# Mutating an antibody Fv against a BrnT family toxin

The target is a BrnT family toxin from Pseudomonadota.

Target sequence: MDIEYDPAKDLANLAKHGLSLARAAELDVRAYIADDRFSEPRFRLYGYIDGEACCVAGTMRGETIRVISLRRAHAKEMRRYV

Starting Fv, numbered sequentially along each chain: VH: QVQLQQSDAELVKPGASVKISCKASGYKSNVYFMHWVKQKPEQGLEWIGYIVPVMDMIKYNEKFKGKATLTADKSSSTAYMQLNSLTSEDSAVYFCKMSPKKYWGQGTTLTVSS VL: DIVMTQSQKFMSTSLGNRVSVTCKASQNIDKYLAWFQQKPGQSPKTLIYSATTRKSGVPDRFTGSGSGTDFTLTINNVQSEDLAEYFCQQSYSDTSTFGGGTKLEIK

A model of the two together, with the target as the first chain:
């Protein structure tokens, strides 16, 4: 999928989760969860990158998904949302 | 190699409804915006709305709310636009367009004839 | 709605020249602008998206520039096949809008 991200957040995500935000473009999306807790619309995407369960947190910017974070998803999250 | 194949031209009576399809092929992701655009014979372009199928997200131009209904079949990668209560003002070429990389369908000509 | 203004409705040029098509937004749209080419009887073709990104397969003589409110499509070394109408479109707001178009004529 087509994405954008802040290079500074990419470095932080790599340090925290061992994943570059660039890898979010590879997500095979299985579930979409809206997140209304923020002033800007946010969402989480659950799916798979190379068979690994992952979660992308993002927002919409124009016609592009702005990726905020990428992490591996817990098995209980996949059971609940996917 | 991305292709957007639209359904054939339609000739319909005023008051009827029509459903135009747009089948996507060759795109490597299941995350995309499918837009619909109206072009009148004078080449003016109007944005109707979009659907993001995997997110069940739909946005309409206010001018087209009640006129247009956007749906999609995720399993066939096909988006649909239904136009209701047709009048001669609805006669136009309608395009689907996939974003963000802006692929265009070939267009579907709608003629509403009394 | 964000108004997209293409102040030149018609432009005329000669083969090999450079021509610039302009598009002005009524408010800041950052980089969320696309350029399309449409030949008579055909569907639009995307040239540029995200203000400056050339779509795959588009000749490098087409370049996009600008951000914010003022945008330019530049066609270097104009070819006979560039006879077309050129439109801009913003996708910054929830309601997308198009410019009125610029028809390019080749002498």
């Amino acid at each position: 999928m087509d994405i954008e991200y802040d290079p500074a957040k990419d470095l932080a995500n790599l340090a925290k989760h061992g994943l570059s935000l660039a890898r979010a473009a590879e997500l095979d999306v299985r579930a979409y969860i809206a997140d209304d807790r923020f002033s800007e619309p946010r969402f989480r995407l659950y799916g798979y990158i190379d068979g690994e369960a992952c979660c992308v947190a993002g927002t919409m910017r124009g016609e592009t998904i702005r990726v905020i974070s990428l992490r591996r998803a817990h098995a209980k999250e996949m059971r609940r949302y996917v | 190699q991305v292709q957007l194949q639209q359904s054939d031209a339609e000739l319909v009576k005023p008051g009827a409804s029509v459903k135009i399809s747009c089948k996507a092929s060759g795109y490597k992701s299941n995350v995309y915006f499918m837009h619909w655009v109206k072009q009148k014979p004078e080449q003016g372009l109007e944005w109707i709305g979009y659907i993001v199928p995997v997110m069940d997200m739909i946005k309409y131009n206010e001018k087209f709310k009640g006129k247009a209904t956007l749906t999609a079949d995720k399993s066939s990668s096909t988006a649909y636009m239904q136009l209701n209560s047709l009048t001669s003002e609805d006669s136009a070429v309608y395009f689907c367009k996939m974003s963000p990389k802006k692929y265009w369908g070939q267009g579907t000509t709608l003629t509403v004839s009394s | 709605d964000i108004v997209m203004t293409q102040s030149q409705k018609f432009m005329s040029t000669s083969l090999g020249n450079r021509v610039s098509v302009t598009c002005k937004a009524s408010q800041n749209i950052d980089k969320y602008l696309a350029w399309f080419q449409q030949k008579p009887g055909q569907s639009p073709k995307t040239l540029i998206y995200s203000a400056t990104t050339r779509k795959s397969g588009v000749p490098d003589r087409f370049t996009g520039s600008g951000s914010g409110t003022d945008f330019t499509l530049t066609i270097n070394n104009v070819q006979s096949e560039d006879l077309a109408e050129y439109f801009c479109q913003q996708s910054y707001s929830d309601t997308s809008t198009f410019g009125g178009g610029t028809k390019l004529e080749i002498k």

All structures and binding outcomes here were computed from a model, and none was measured.

## 1. VH V52I + VH K102H

Predicted affinity increased, and this mutant became the best design so far. In CDR-H2, the longer VH I52 just reached target M60, where valine had made no stable contact. In CDR-H3, VH H102 only grazed target E63, giving up the lysine's salt bridge. Extra hydrophobic contact may have outweighed that loss, but neither mutation was tested alone.

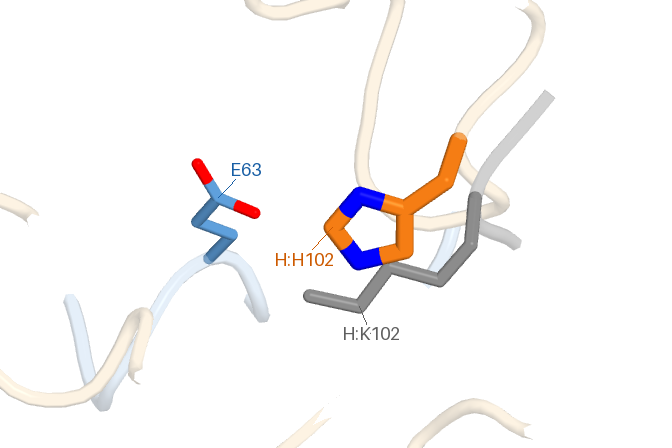
VH K102H beside target E63, with the old side chain gray, the new one orange and target residues blue. In every panel, a dashed line is a polar contact in that particular model; the description keeps to bonds found in a majority of the models.

## 2. VH M55F + VH S99R + VL Y32S

This was a large predicted loss, with no reliable pose to inspect. VH M55 had rested against target Y32 and M60, and VH S99 had hydrogen-bonded to target E63. VL Y32 had hydrogen-bonded to target E4 while lying against R61 and G62, a reach serine cannot match.

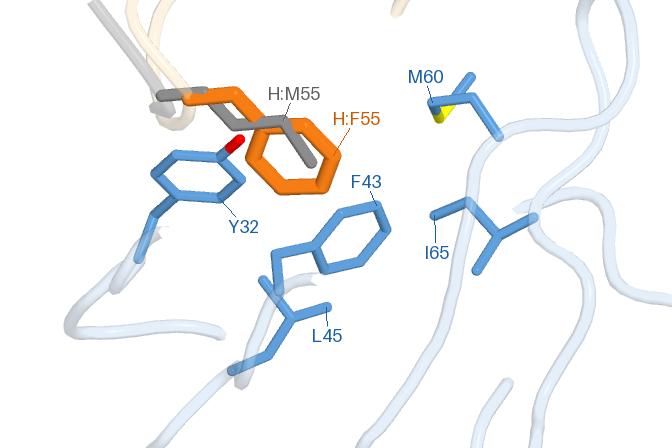
VH M55F with target Y32, F43, L45, M60 and I65.

## 3. VH F33K + VH H35Y + VL Y32R

The modelled interface deteriorated sharply, leaving the pose uncertain. In CDR-H1, VH F33 had covered target M60 and E63, and VH H35 had hydrogen-bonded to E63. Positive charges might seem suited to target E63 and E4, but here they replaced two packing rings, which probably cost shape complementarity.

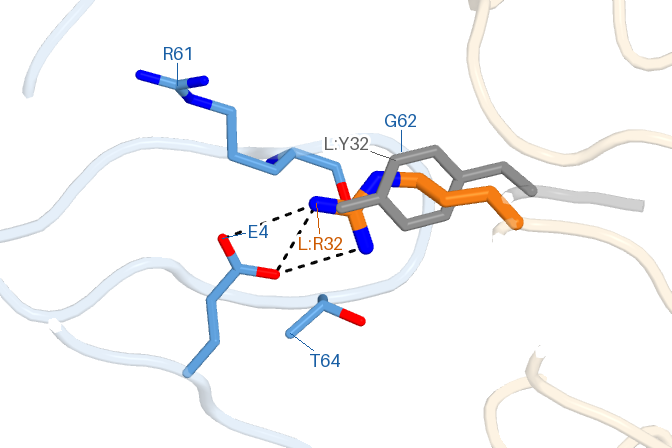
VL Y32R with target E4, R61, G62 and T64.

## 4. VH F33R + VH S99R

The double arginine mutant was a far poorer predicted binder and could not be placed reliably. Both original residues had touched target E63. Despite the complementary charge, two long side chains may have overcrowded the space around that glutamate.

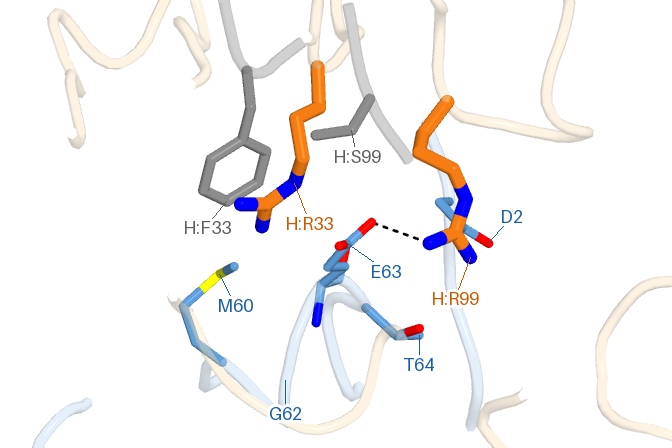
VH F33R and VH S99R with target D2, M60, G62, E63 and T64.

## 5. VH S29G + VH F33I + VH K101D + VH H102K

Predicted affinity decreased. VH G29 lost serine's contact with target M1, and VH I33 kept E63 but not M60. VH D101 no longer touched target D2, plausibly through charge repulsion, although VH K102 formed a salt bridge there instead. VL K31 also lost its salt bridge to target E4, so the target's N-terminal stretch seemed less well held.

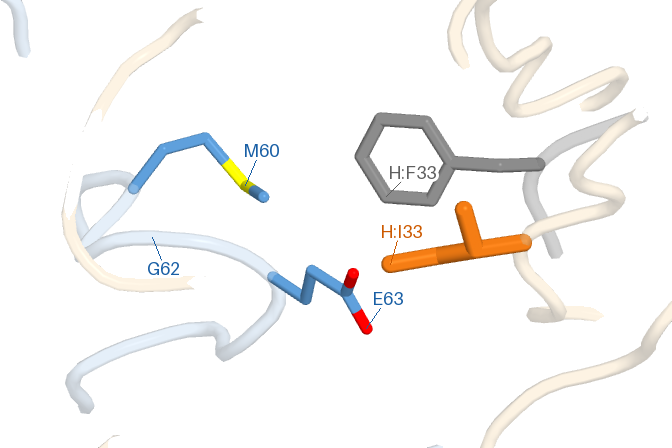
VH F33I with target M60, G62 and E63.

## 6. VH M55T + VH P100E + VL Y32F

These mutations were predicted to be very harmful, and no dependable pose emerged. VH P100 had sat against target D2 and E63, an unpromising place for another acid. Threonine shortened the hydrophobic side chain at VH 55, and VL F32 lacked the hydroxyl that had bonded to target E4.

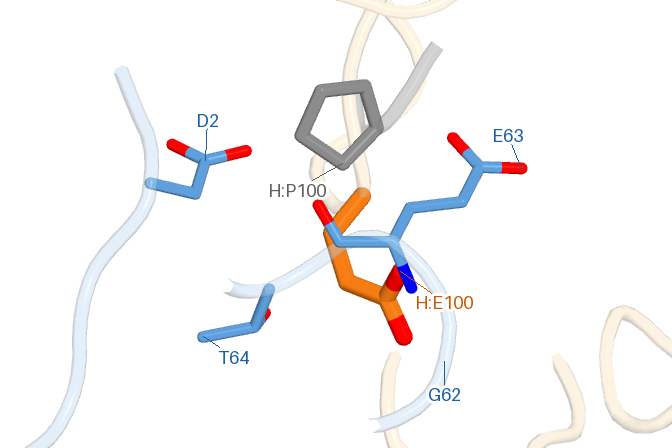
VH P100E with target D2, G62, E63 and T64.

## 7. VH V54L + VH M55L + VL Y32L

Predicted affinity fell steeply, with no trustworthy pose. VH V54 had touched target V29, beside the contact of VH M55 with target Y32 and M60. Both stayed hydrophobic but changed shape, while VL L32 gave up tyrosine's ring and hydroxyl. Any of these could have mattered.

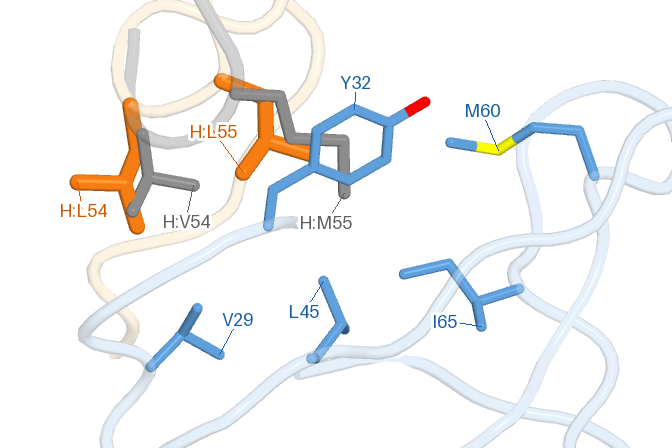
VH M55L and VH V54L with target V29, Y32, L45, M60 and I65.

## 8. VL Q90D + VL S91G + VL Y92N

This CDR-L3 mutant was a predicted gain and became the best design so far. VL Y92 had only brushed target G62, whereas asparagine settled against it and hydrogen-bonded to its backbone. A short amide plausibly suits a glycine's exposed backbone. VL G91 touched target E63 more lightly than serine had, and VL 90 made no stable contact either way.

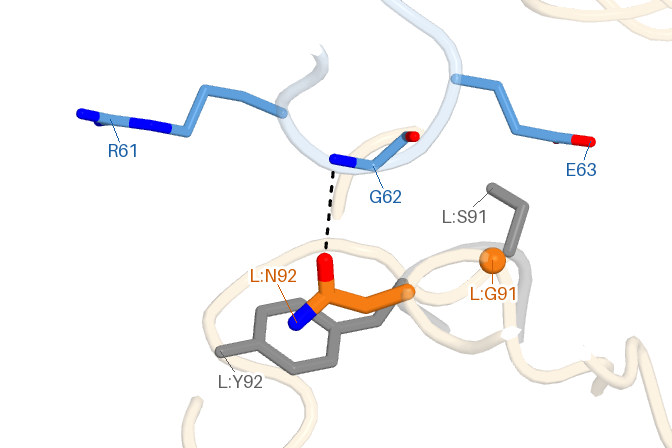
VL S91G and VL Y92N with target R61, G62 and E63.

## 9. VH N30T + VH M55A + VL Y32E

A large predicted loss followed, and the pose was unresolved. VH N30 had hydrogen-bonded to target D28 and the V29 backbone, which shorter threonine may not manage. Alanine removed most of the side chain touching target Y32, F43 and M60, and VL E32 put an acid where tyrosine had met target E4.

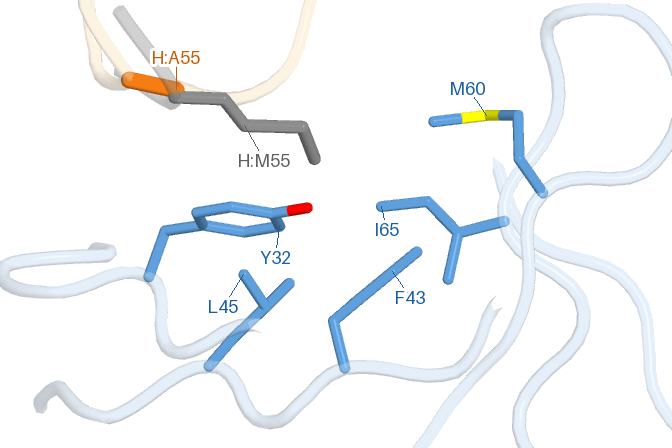
VH M55A, overlaid on the earlier pose, with target Y32, F43, L45, M60 and I65.

## 10. VH V31I + VH K101S + VH H102L

The mutant was a much poorer predicted binder, without a reliable pose. VH V31 had fitted against target M1 and V29, where isoleucine may have been too bulky. Serine could not replace the salt bridge from VH K101 to target D2, and VH L102 offered no polar partner for target E63.

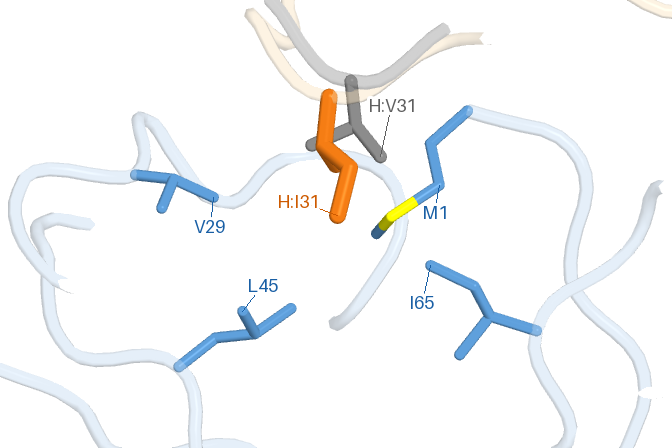
VH V31I with target M1, V29, L45 and I65.

## 11. VH Y32K + VL D30N + VL N92Y + VL T95V

Together these were predicted to be harmless, with no clear gain, and were not kept. Only VL 92 touched the target, and restoring tyrosine removed its hydrogen bond to the target G62 backbone. VH H35 also lost its bond to target E63. Neither bond seemed essential in this combination.

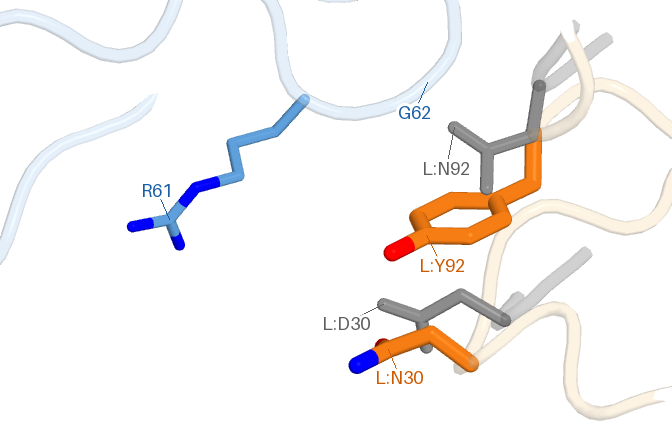
VL N92Y and VL D30N with target R61 and G62.

## 12. VH F33Y + VH S99N + VL G91I + VL N92R

The modelled interface deteriorated badly. VH Y33 still covered target M60 and E63, and VH N99 still hydrogen-bonded to E63. However, VL I91 made no stable contact, VL R92 lost the bond to target G62, and contacts with target M1 and D2 were lost elsewhere. Added bulk around the target's G62–E63 loop may have shifted the Fv.

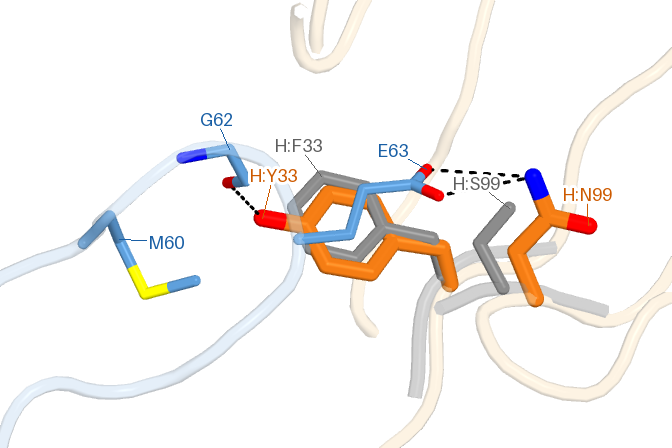
VH F33Y and VH S99N with target M60, G62 and E63.

## 13. VH K28T + VH Y32K + VL I29V + VL D90Q

Predicted affinity increased, giving a new best design so far. Only the restored VL Q90 touched the target, lightly at E63, so the effect was probably indirect. VH Y27 gained packing and a backbone hydrogen bond with target D2, and VH F33 reached target T64, while VH H35 and S99 lost their hydrogen bonds to target E63.

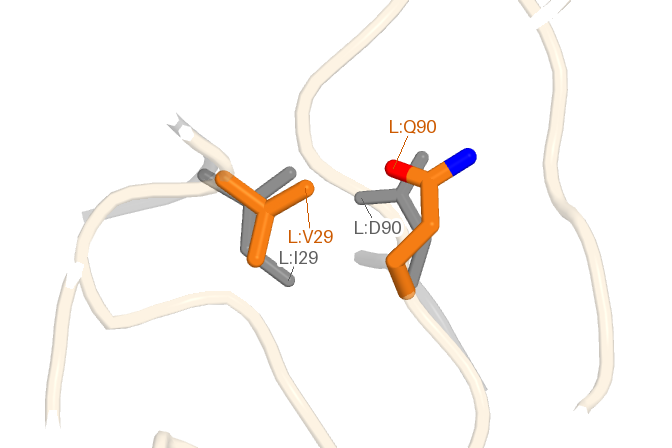
VL D90Q and VL I29V, with the old binder overlaid on the new pose and no target residue near enough to draw.

## 14. VH H35M + VH M55S

This pair was predicted to be very harmful. VH M35 touched target E63, as histidine had. VH M55 had spanned target Y32, F43 and L45, but serine reached only Y32, probably leaving that hydrophobic patch underfilled. VH Y27 also lost its newly gained contacts with target D2.

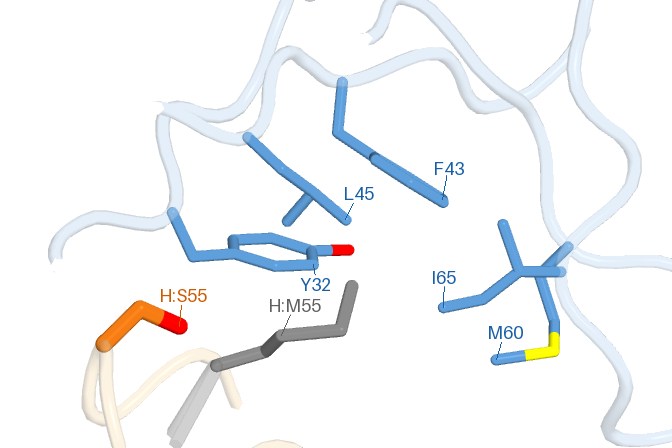
VH M55S with target Y32, F43, L45, M60 and I65.

## 15. VH P100T + VL Q89E + VL S96D

Predicted affinity dropped sharply. VL Q89 and S96 had both hydrogen-bonded to target E63, and their acidic replacements lost contact, as charge repulsion would suggest. VH T100 only skimmed target D2, where proline had pressed against both D2 and T64.

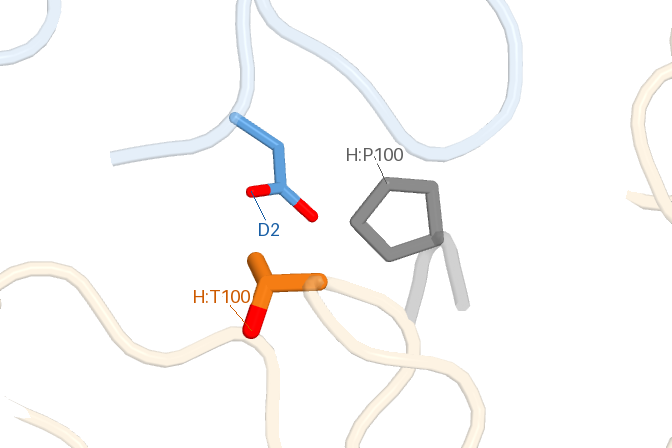
VH P100T near target D2, with the old binder overlaid on the new pose.

## 16. VH I52V + VH V54I + VH M55F

Predicted affinity was essentially unchanged, and the mutant was not kept. VH V52 lost target M60, while VH I54 still touched target V29. VH F55 retained target Y32 and L45, exchanging F43 for M60 and I65. The patch could apparently accept a ring, which points suspicion in mutant 2 toward the other mutations.

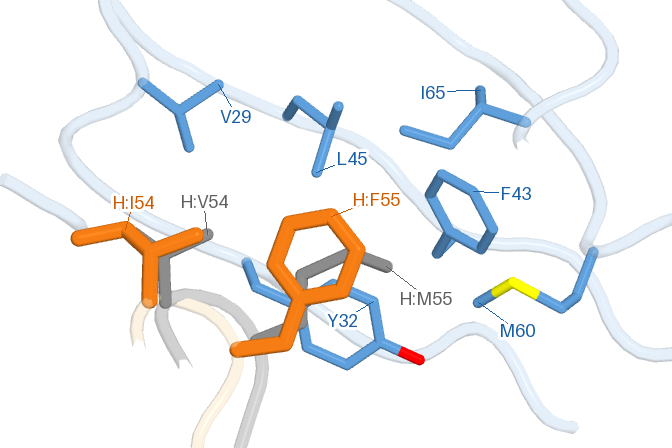
VH M55F and VH V54I with target V29, Y32, F43, L45, M60 and I65.

## 17. VL Y32L + VL G91T + VL S96T

The result was a large predicted loss. VL L32 lost tyrosine's contacts with target E4 and G62, merely grazing R61 and T64. VL T96 lost serine's hydrogen bond to target E63, and VH Y27 let go of target D2. New bonds to E63, including one between backbones from VL T91, apparently did not compensate.

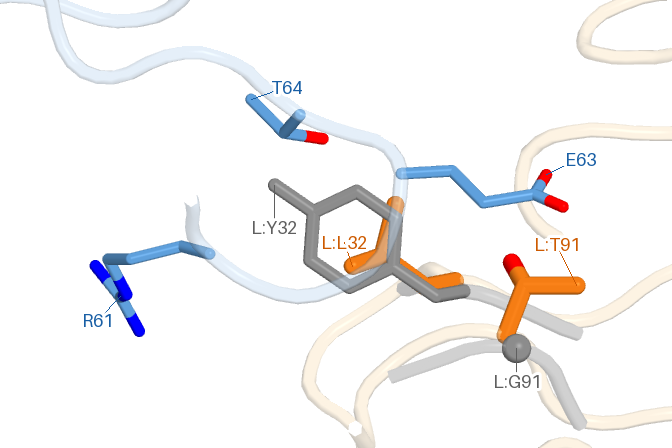
VL Y32L and VL G91T with target R61, E63 and T64, the old binder overlaid on the new pose.

## 18. VH F33I + VH H102Y + VL D30G

This mutant was a better predicted binder and was kept. VH Y102 hydrogen-bonded to target E63, which histidine had hardly reached, a plausible source of the gain. VH I33 kept target T64 but gave up M60 and E63, and VL 30 remained out of contact. F33I had also appeared in the poorer mutant 5, so its own effect stayed uncertain.

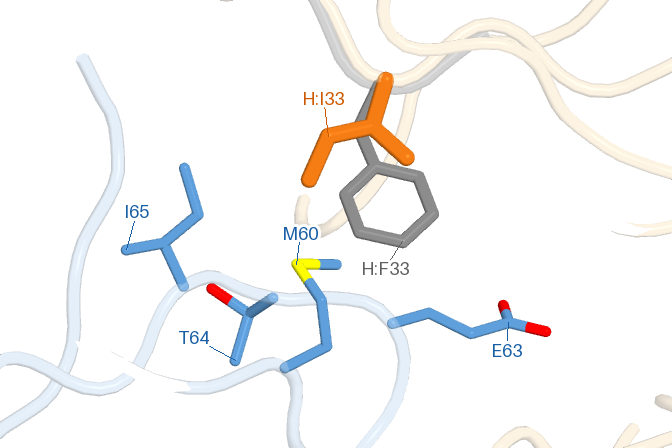
VH F33I with target M60, E63, T64 and I65.

## What the predictions favor

The best design overall was mutant 18, a far better predicted binder than the start, with a confidently modelled interface. It carried VH K28T + Y32K + F33I + V52I + K102Y and VL I29V + D30G + S91G + Y92N.

Final sequence: VH: QVQLQQSDAELVKPGASVKISCKASGYTSNVKIMHWVKQKPEQGLEWIGYIIPVMDMIKYNEKFKGKATLTADKSSSTAYMQLNSLTSEDSAVYFCKMSPKYYWGQGTTLTVSS VL: DIVMTQSQKFMSTSLGNRVSVTCKASQNVGKYLAWFQQKPGQSPKTLIYSATTRKSGVPDRFTGSGSGTDFTLTINNVQSEDLAEYFCQQGNSDTSTFGGGTKLEIK

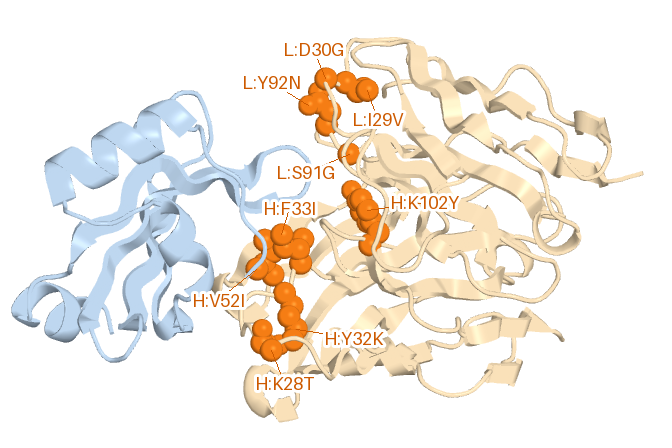
The final complex, with the target pale blue, the binder pale orange and side chains changed from the start as orange spheres.

Mutations always came in groups, so these preferences are inferences. Around target E63, the predictions favored neutral hydrogen-bond donors: VH S99 and Y102, and VL Q89 and S96. Target D2 was held by VH Y27, P100 and the positive K101. VL Y32 linked target E4, R61 and G62, and every mutant replacing it was a large predicted loss.

The hydrophobic patch of target Y32, F43, L45 and M60 favored a sizeable nonpolar residue at VH 55, methionine or possibly phenylalanine, supported by VH I52 and M57. VH V31 and V54 covered target V29, while VH N30 supplied an amide for target D28 and the V29 backbone.

The predictions argued against acids facing target D2, E4 or E63, small residues at VH 55, long positive side chains at VH 33 or 99, and larger residues at VL 91.